Engineer: The target is a copper chaperone from Actinomycetes. Its site spans two helices and nearby loops, and the binder is a 65-residue helical miniprotein.

Target: MGERIERHRRRSAPEDTGHIEENDMTTSTYTVTGMTCGHCASSVKEEVGELAGVTGIEVDVATGLVTVSSENALDPEAVRAAVKEAGYEVTA

Starting binder: SKEYLEMMRKRILKRIRAIIREAEERVDRLGLGEGVKERIKERLRAILRSYIHIVGDIVDILKNQ

Computed backbone of the complex, before any changes:
């Protein structure tokens, strides 16, 4: 007659990942043409979001406005290239 | 799951972007005038935009089932 002891322990993953202690944030706005729906906005966010230092992206499809938040000023040519990679074009 | 479908959308589009990028690079290696190259590249980007819409729409349909 044997006894069997089973123990399963599970650790919760660290919970808090949304709060960042950042000091400098820069925003810049670009007018992008060719976006017609939310899928277009997602494509732009995905490509521009790959640029170093980007912390947030807001896209307004109706107006074509793309607002990029970043730790440092971005090279406008890098942003234009990312938008073009996404399939769209910066006009202003 | 909706998470799986979103991952699938991103992966499919990433590969399509890579294909379009390579096609643009090949166009750059052709001995064409700059205006002609840009017109061809714009058509390639139009193809990319069509895929963005189609793949996105299909994923939306699947997420709503």
């Amino acid at each position: 007659m044997g006894e069997r002891i089973e123990r399963h322990r599970r650790r919760s993953a660290p919970e808090d990942t949304g709060h960042i202690e950042e000091n400098d944030m820069t925003t810049s706005t670009y007018t992008v043409t060719g976006m017609t729906c939310g899928h277009c906005a997602s494509s732009v966010k995905e490509e521009v979001g790959e640029l170093a230092g980007v912390t947030g992206i807001e896209v307004d499809v109706a107006t074509g406005l793309v607002t990029v938040s970043s730790e440092n000023a971005l090279d406008p040519e890098a942003v234009r290239a990312a938008v073009k990679e996404a399939g769209y074009e910066v006009t202003a | 799951s909706k998470e799986y479908l979103e991952m699938m959308r991103k992966r499919i589009l990433k590969r399509i972007r890579a294909i379009i990028r390579e096609a643009e690079e090949r166009v750059d290696r052709l001995g064409l005038g700059e205006g002609v190259k840009e017109r061809i590249k714009e058509r390639l980007r139009a193809i990319l935009r069509s895929y963005i819409h189609i793949v996105g729409d299909i994923v939306d349909i699947l997420k709503n089932q």

Analyst: All structures and outcomes here are computed predictions, untested by experiment. Initially, binder helix 1 offers basic side chains to the target's Glu46, Glu47 and Glu85, while helix 2 lies along its His39, Gly87 and Tyr88.

Engineer: What does p.His53Glu + p.Asp60Glu do to the binder?

Analyst: It is predicted to diminish binding. These helix 2 residues originally hydrogen-bond to the target's Thr36 and His39, respectively. The variant has no reliable pose, so disruption of either bond is only a possible cause.

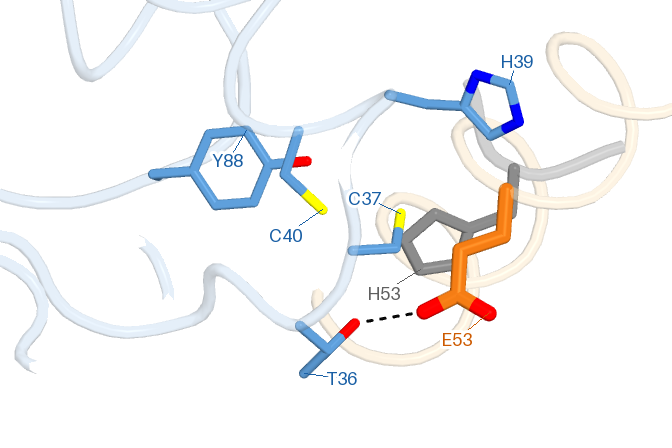
Mutation p.His53Glu, with the old side chain gray, the new one orange, and target residues including Thr36 and Cys37 blue. Here and below, any dashes link polar atoms that lie close in one sampled model; some don't hold up in repeat predictions, and the text doesn't count them.

Engineer: And p.Asp60Arg alone?

Analyst: A weaker binder is expected. Arginine's placement is uncertain, but it is long, positive and unable to accept a side-chain hydrogen bond, so it probably suits target His39 less than aspartate does.

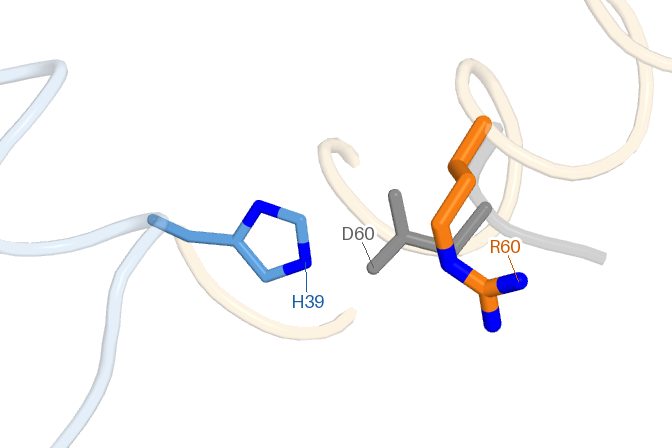
Mutation p.Asp60Arg beside target His39.

Engineer: What about p.Asp57Glu?

Analyst: It is predicted to bind worse. On helix 2, Asp57 hydrogen-bonds to target His39 through both backbone and side chain. The new contacts are unresolved, but glutamate keeps the charge and adds a carbon, suggesting that reach matters.

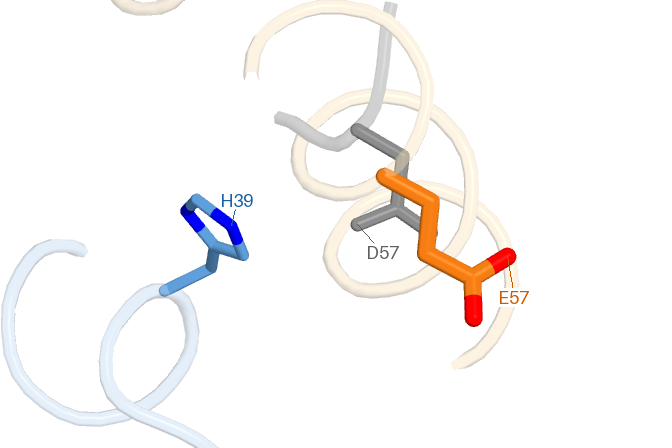
Mutation p.Asp57Glu beside target His39.

Engineer: How does p.Lys10Asn + p.Gly56Ser fare?

Analyst: Predicted binding falls sharply. Lys10 on helix 1 rests against target Glu46, and the backbone of Gly56 on helix 2 bonds to target His39. Asparagine may be too short, or serine may crowd that close approach; no dependable pose settles which.

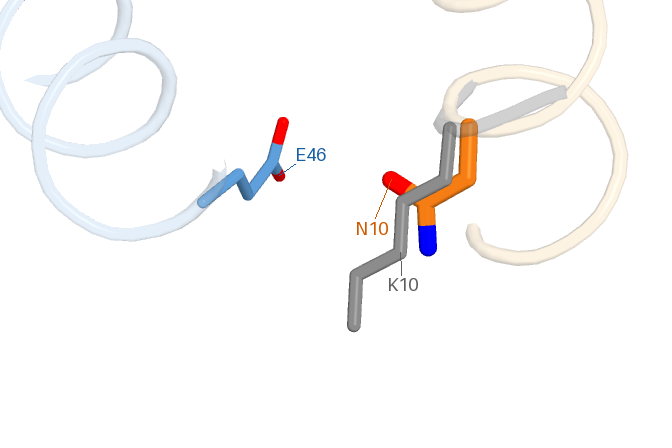
Mutation p.Lys10Asn near target Glu46, overlaid on the earlier design's pose.

Engineer: And p.Ser50Ile + p.His53Glu?

Analyst: That pair is expected to bind worse. Ser50 on helix 2 has no steady partner, and the variant cannot be placed reliably. Both trials replacing His53 with glutamate lose ground, hinting that an acid near target Thr36 is unwelcome, though neither isolates it.

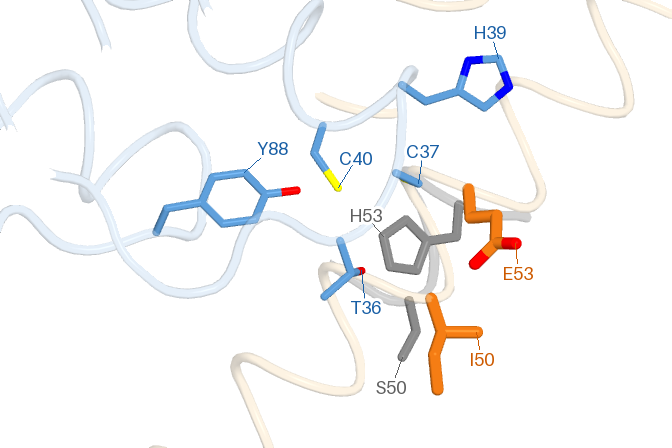
Mutations p.Ser50Ile + p.His53Glu with target Thr36, Cys37, His39 and Cys40.

Engineer: What happens with p.Arg17Phe + p.Arg21Lys?

Analyst: The prediction is weaker binding. On helix 1, Arg17 hydrogen-bonds to target Ser43 and forms salt bridges with Glu46 and Glu47, while Arg21 pairs with target Glu85. The new arrangement is uncertain. Phenylalanine cannot form salt bridges, making it the likelier cause, but lysine may contribute.

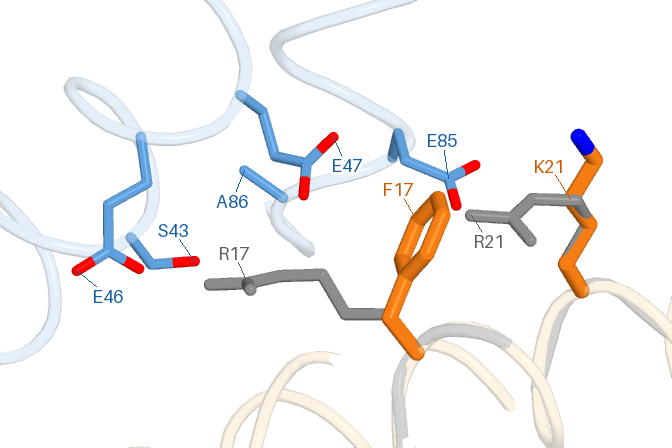
Mutations p.Arg17Phe + p.Arg21Lys on the earlier design's pose, with target Ser43, Glu46, Glu47 and Glu85.

Engineer: What about p.Ile61Glu?

Analyst: It is predicted to boost binding, and becomes the best design so far. Neither side chain at this helix 2 position steadily touches the target, so contacts don't explain the gain.

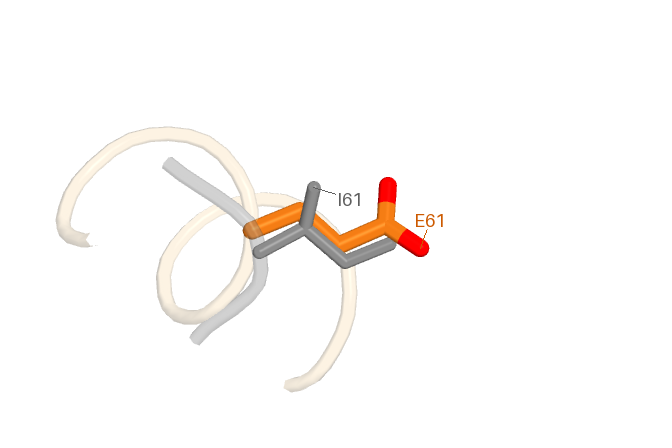
Mutation p.Ile61Glu, with no target residue close enough to draw.

Engineer: Carrying Glu61 forward, what does p.Arg9Asn do?

Analyst: It is expected to give a much weaker binder. Arg9 on helix 1 forms a salt bridge with target Glu46. No trustworthy pose emerges with the short, neutral asparagine, which suggests the bridge helps anchor this helix.

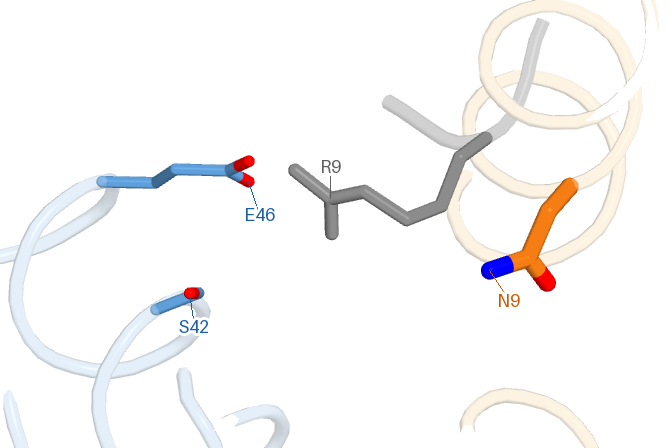
Mutation p.Arg9Asn with target Ser42 and Glu46.

Engineer: And p.Lys10Val + p.Leu48Ile?

Analyst: This variant is predicted to bind worse. Val10 only grazes target Glu46, where lysine packed against it, while Ile48 on helix 2 keeps leucine's contact with target Gly87. Elsewhere, binder Arg17 loses its bridge to Glu46 but gains contact with target Ala86, and target His39 loses a hydrogen bond to Asp57 while gaining one to the Gly56 backbone. The losses may outweigh the gains, but neither mutation can be singled out.

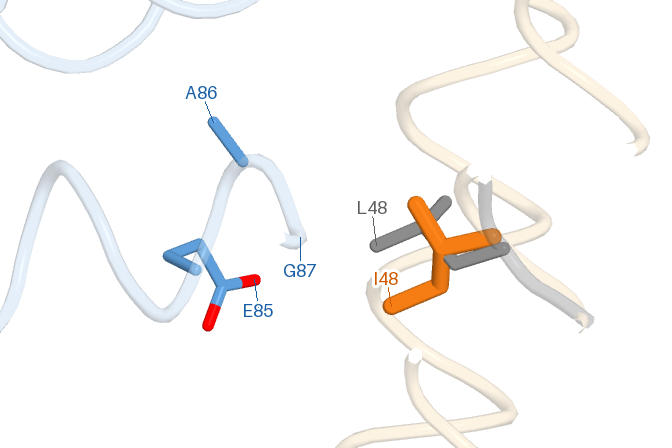
Mutation p.Leu48Ile with target Glu85, Ala86 and Gly87.

Engineer: How does p.Ile52Leu fare?

Analyst: It is predicted to diminish binding greatly. Ile52 on helix 2 nestles among the target's His39, Ser43 and Tyr88, whereas leucine yields no clear placement. The two are equally large and similarly hydrophobic, so shape probably matters: isoleucine branches at the beta carbon, leucine one carbon farther out.

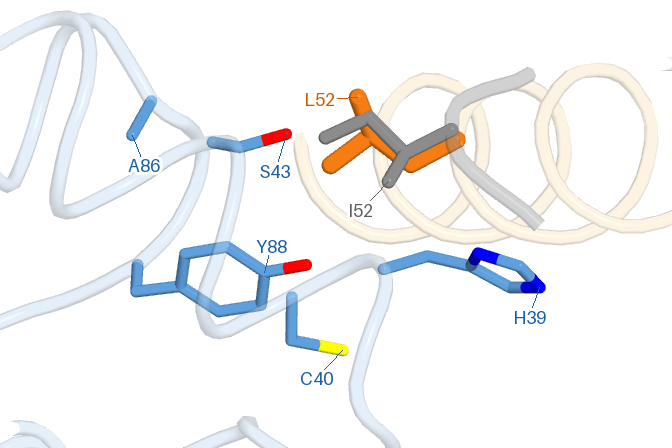
Mutation p.Ile52Leu among target residues including His39, Ser43 and Tyr88.

Engineer: What about p.Arg21Gln + p.Leu48Gly?

Analyst: Far weaker binding is expected. Glutamine lacks the charge that pairs Arg21 with target Glu85. Glycine removes the side chain lying against target Gly87 and can also loosen a helix. Either could matter, and the resulting pose is uncertain.

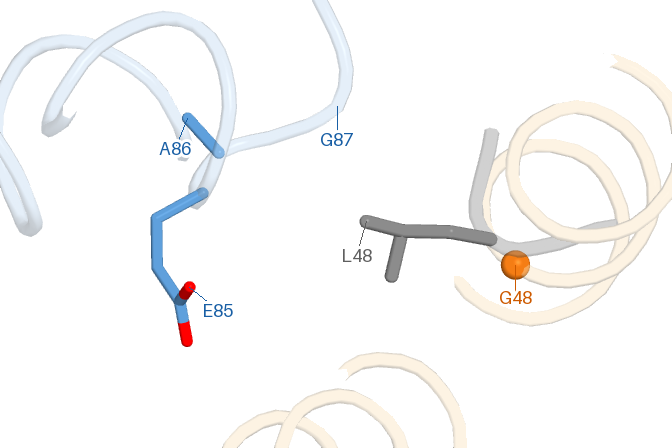
Mutation p.Leu48Gly on the earlier design's pose, with target Glu85, Ala86 and Gly87.

Engineer: And p.Lys10Glu + p.His53Asn?

Analyst: The pair is predicted to bind far worse. Lys10 leans on target Glu46, which could repel a glutamate. His53 bonds to target Thr36 and touches Cys37, contacts that the smaller asparagine might miss. Without a reliable pose, both explanations are inferences.

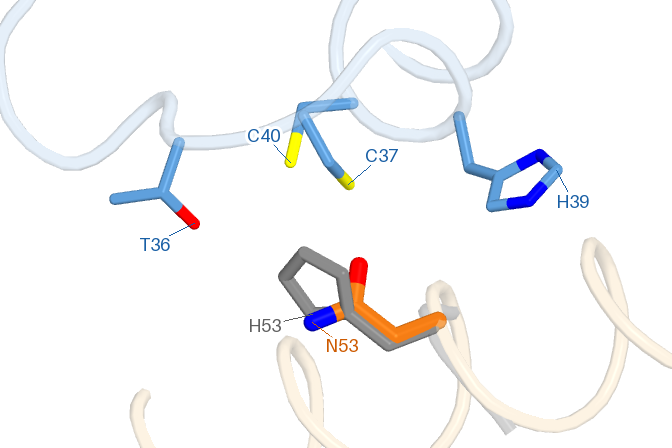
Mutation p.His53Asn with target Thr36, Cys37, His39 and Cys40.

Engineer: What happens with p.Tyr51Leu + p.His53Ile?

Analyst: A much stronger binder is expected, and both mutations join the best design so far. Ile53 gives up histidine's hydrogen bond to target Thr36 but packs against Cys40 as well as Cys37, and binder Arg49 gains contact with target Gly34. Cysteines are fairly nonpolar, so a hydrophobic neighbor plausibly suits them. Position 51 on helix 2 has no steady target contact before or after, though it could contribute indirectly.

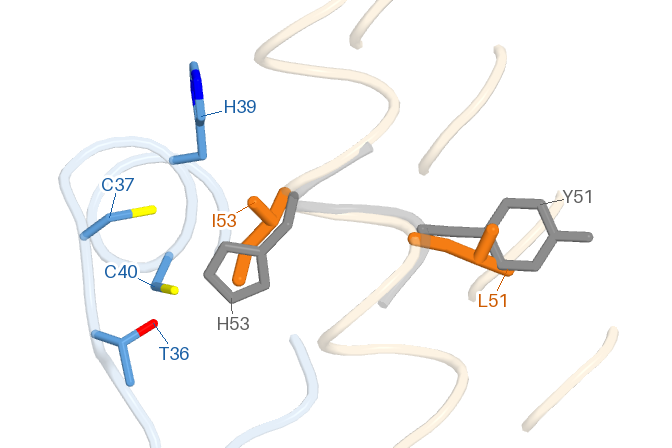
Mutations p.Tyr51Leu + p.His53Ile with target Thr36, Cys37, His39 and Cys40.

Engineer: From there, what does p.Arg21Thr + p.Arg49Gly do?

Analyst: It is predicted to diminish binding sharply. Threonine cannot reproduce Arg21's salt bridge to target Glu85. Arg49 on helix 2 lies across the target's Gly34, Gly87 and Tyr88, a surface glycine cannot cover. The variant's placement is unclear, and either loss could be responsible.

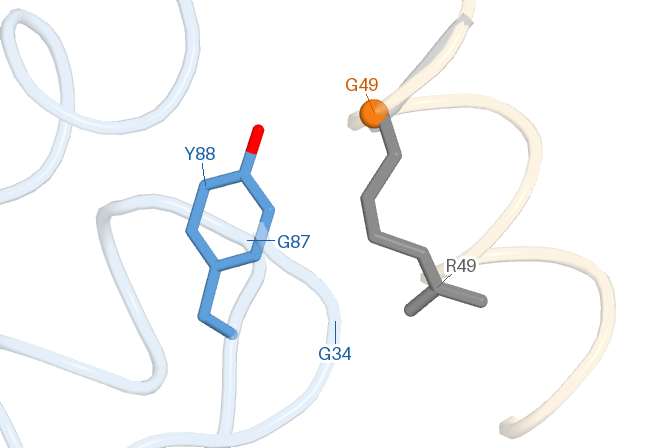
Mutation p.Arg49Gly on the earlier design's pose, with target Gly34, Gly87 and Tyr88.

Engineer: How about p.Leu48Phe + p.Asp60Leu?

Analyst: Binding is predicted to be much worse. Phenylalanine may be too bulky where Leu48 meets target Gly87, and leucine cannot make Asp60's hydrogen bond to target His39. The new contacts are unknown, but the latter idea agrees with the p.Asp60Arg trial.

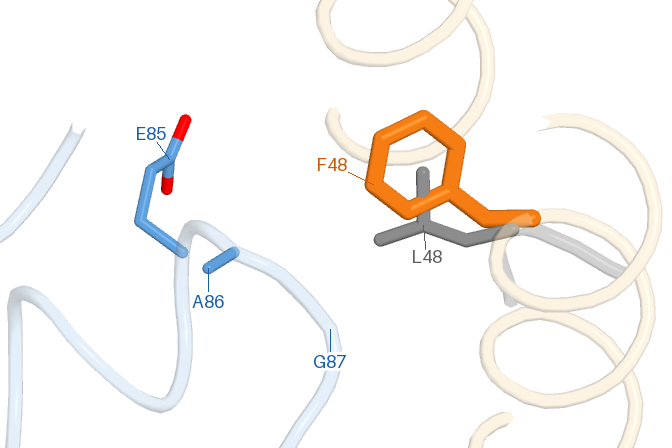
Mutation p.Leu48Phe with target Glu85, Ala86 and Gly87.

Engineer: And p.Lys14His + p.Gly56His?

Analyst: This is expected to be a far weaker binder. Lys14 on helix 1 bridges to the target's Glu47 and Glu50, which a mostly neutral histidine would do poorly. Gly56 just brushes target His39, perhaps leaving no room for a ring. No settled pose separates these possibilities.

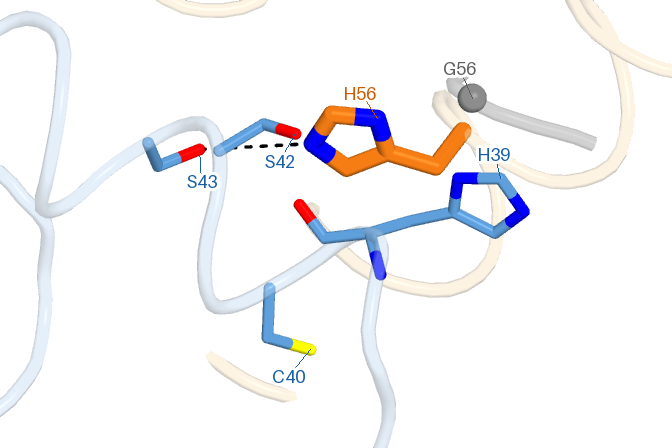
Mutation p.Gly56His with target His39, Cys40, Ser42 and Ser43.

Engineer: What about p.Glu22Arg + p.Ile52Thr?

Analyst: The variant is predicted to bind far better, and both mutations are kept. Of isoleucine's target contacts, Thr52 retains His39 but loses Ser43 and Tyr88. Binder Arg17 now packs against Ser43, while Arg49 leaves target Gly34. Threonine shares the beta branching that leucine lacks, which may preserve the fit. Position 22 on helix 1 has no steady partner in either form, though added positive charge could suit this acidic target. The contacts alone don't explain so large a gain, and neither mutation is isolated.

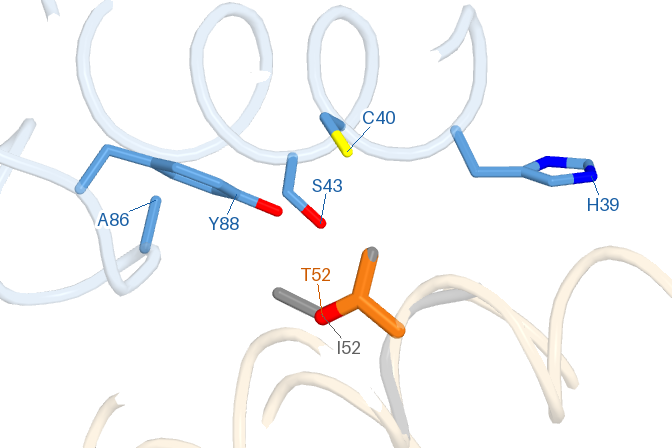
Mutation p.Ile52Thr among target residues including His39, Ser43 and Tyr88.

Engineer: Which design is best overall?

Analyst: The one carrying p.Glu22Arg + p.Tyr51Leu + p.Ile52Thr + p.His53Ile + p.Ile61Glu. It is predicted to bind far better than the start, with a confidently modelled interface.

Its sequence: SKEYLEMMRKRILKRIRAIIRRAEERVDRLGLGEGVKERIKERLRAILRSLTIIVGDIVDELKNQ

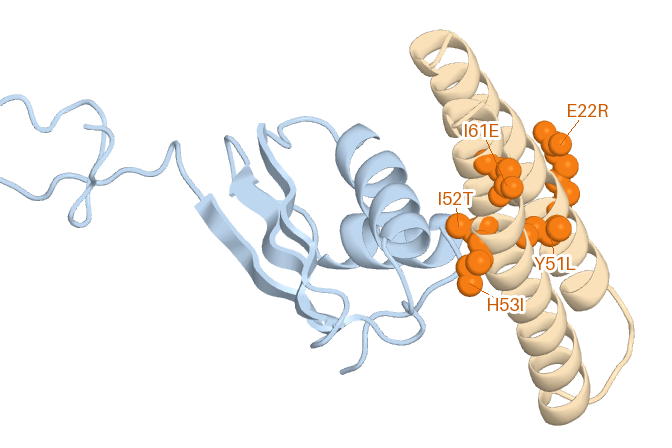
The whole final complex, with the target pale blue, the binder pale orange and side chains that differ from the start as orange spheres.

Engineer: So what does this target want from a binder?

Analyst: On helix 1, the predictions favor long, positive side chains: Arg9, Lys10, Lys14, Arg17 and Arg21, facing the target's Glu46, Glu47, Glu50 and Glu85. Of these, only Arg9 has support from a single mutation.

On helix 2, they favor Leu48 and Arg49 against the target's loop around Gly87, a beta-branched residue at 52 beside target His39, and hydrophobic Ile53 by target Cys40. Short acids, Asp57 and Asp60, supply hydrogen bonds to His39, with glycine kept at binder position 56.

They disfavor removing helix 1's positive charges, leucine at 52, a longer acid at 57 and replacing Asp60. More tentatively, since the evidence comes from paired mutations, they also disfavor glutamate or asparagine at 53, added bulk at 48 or 56, and glycine at 48 or 49.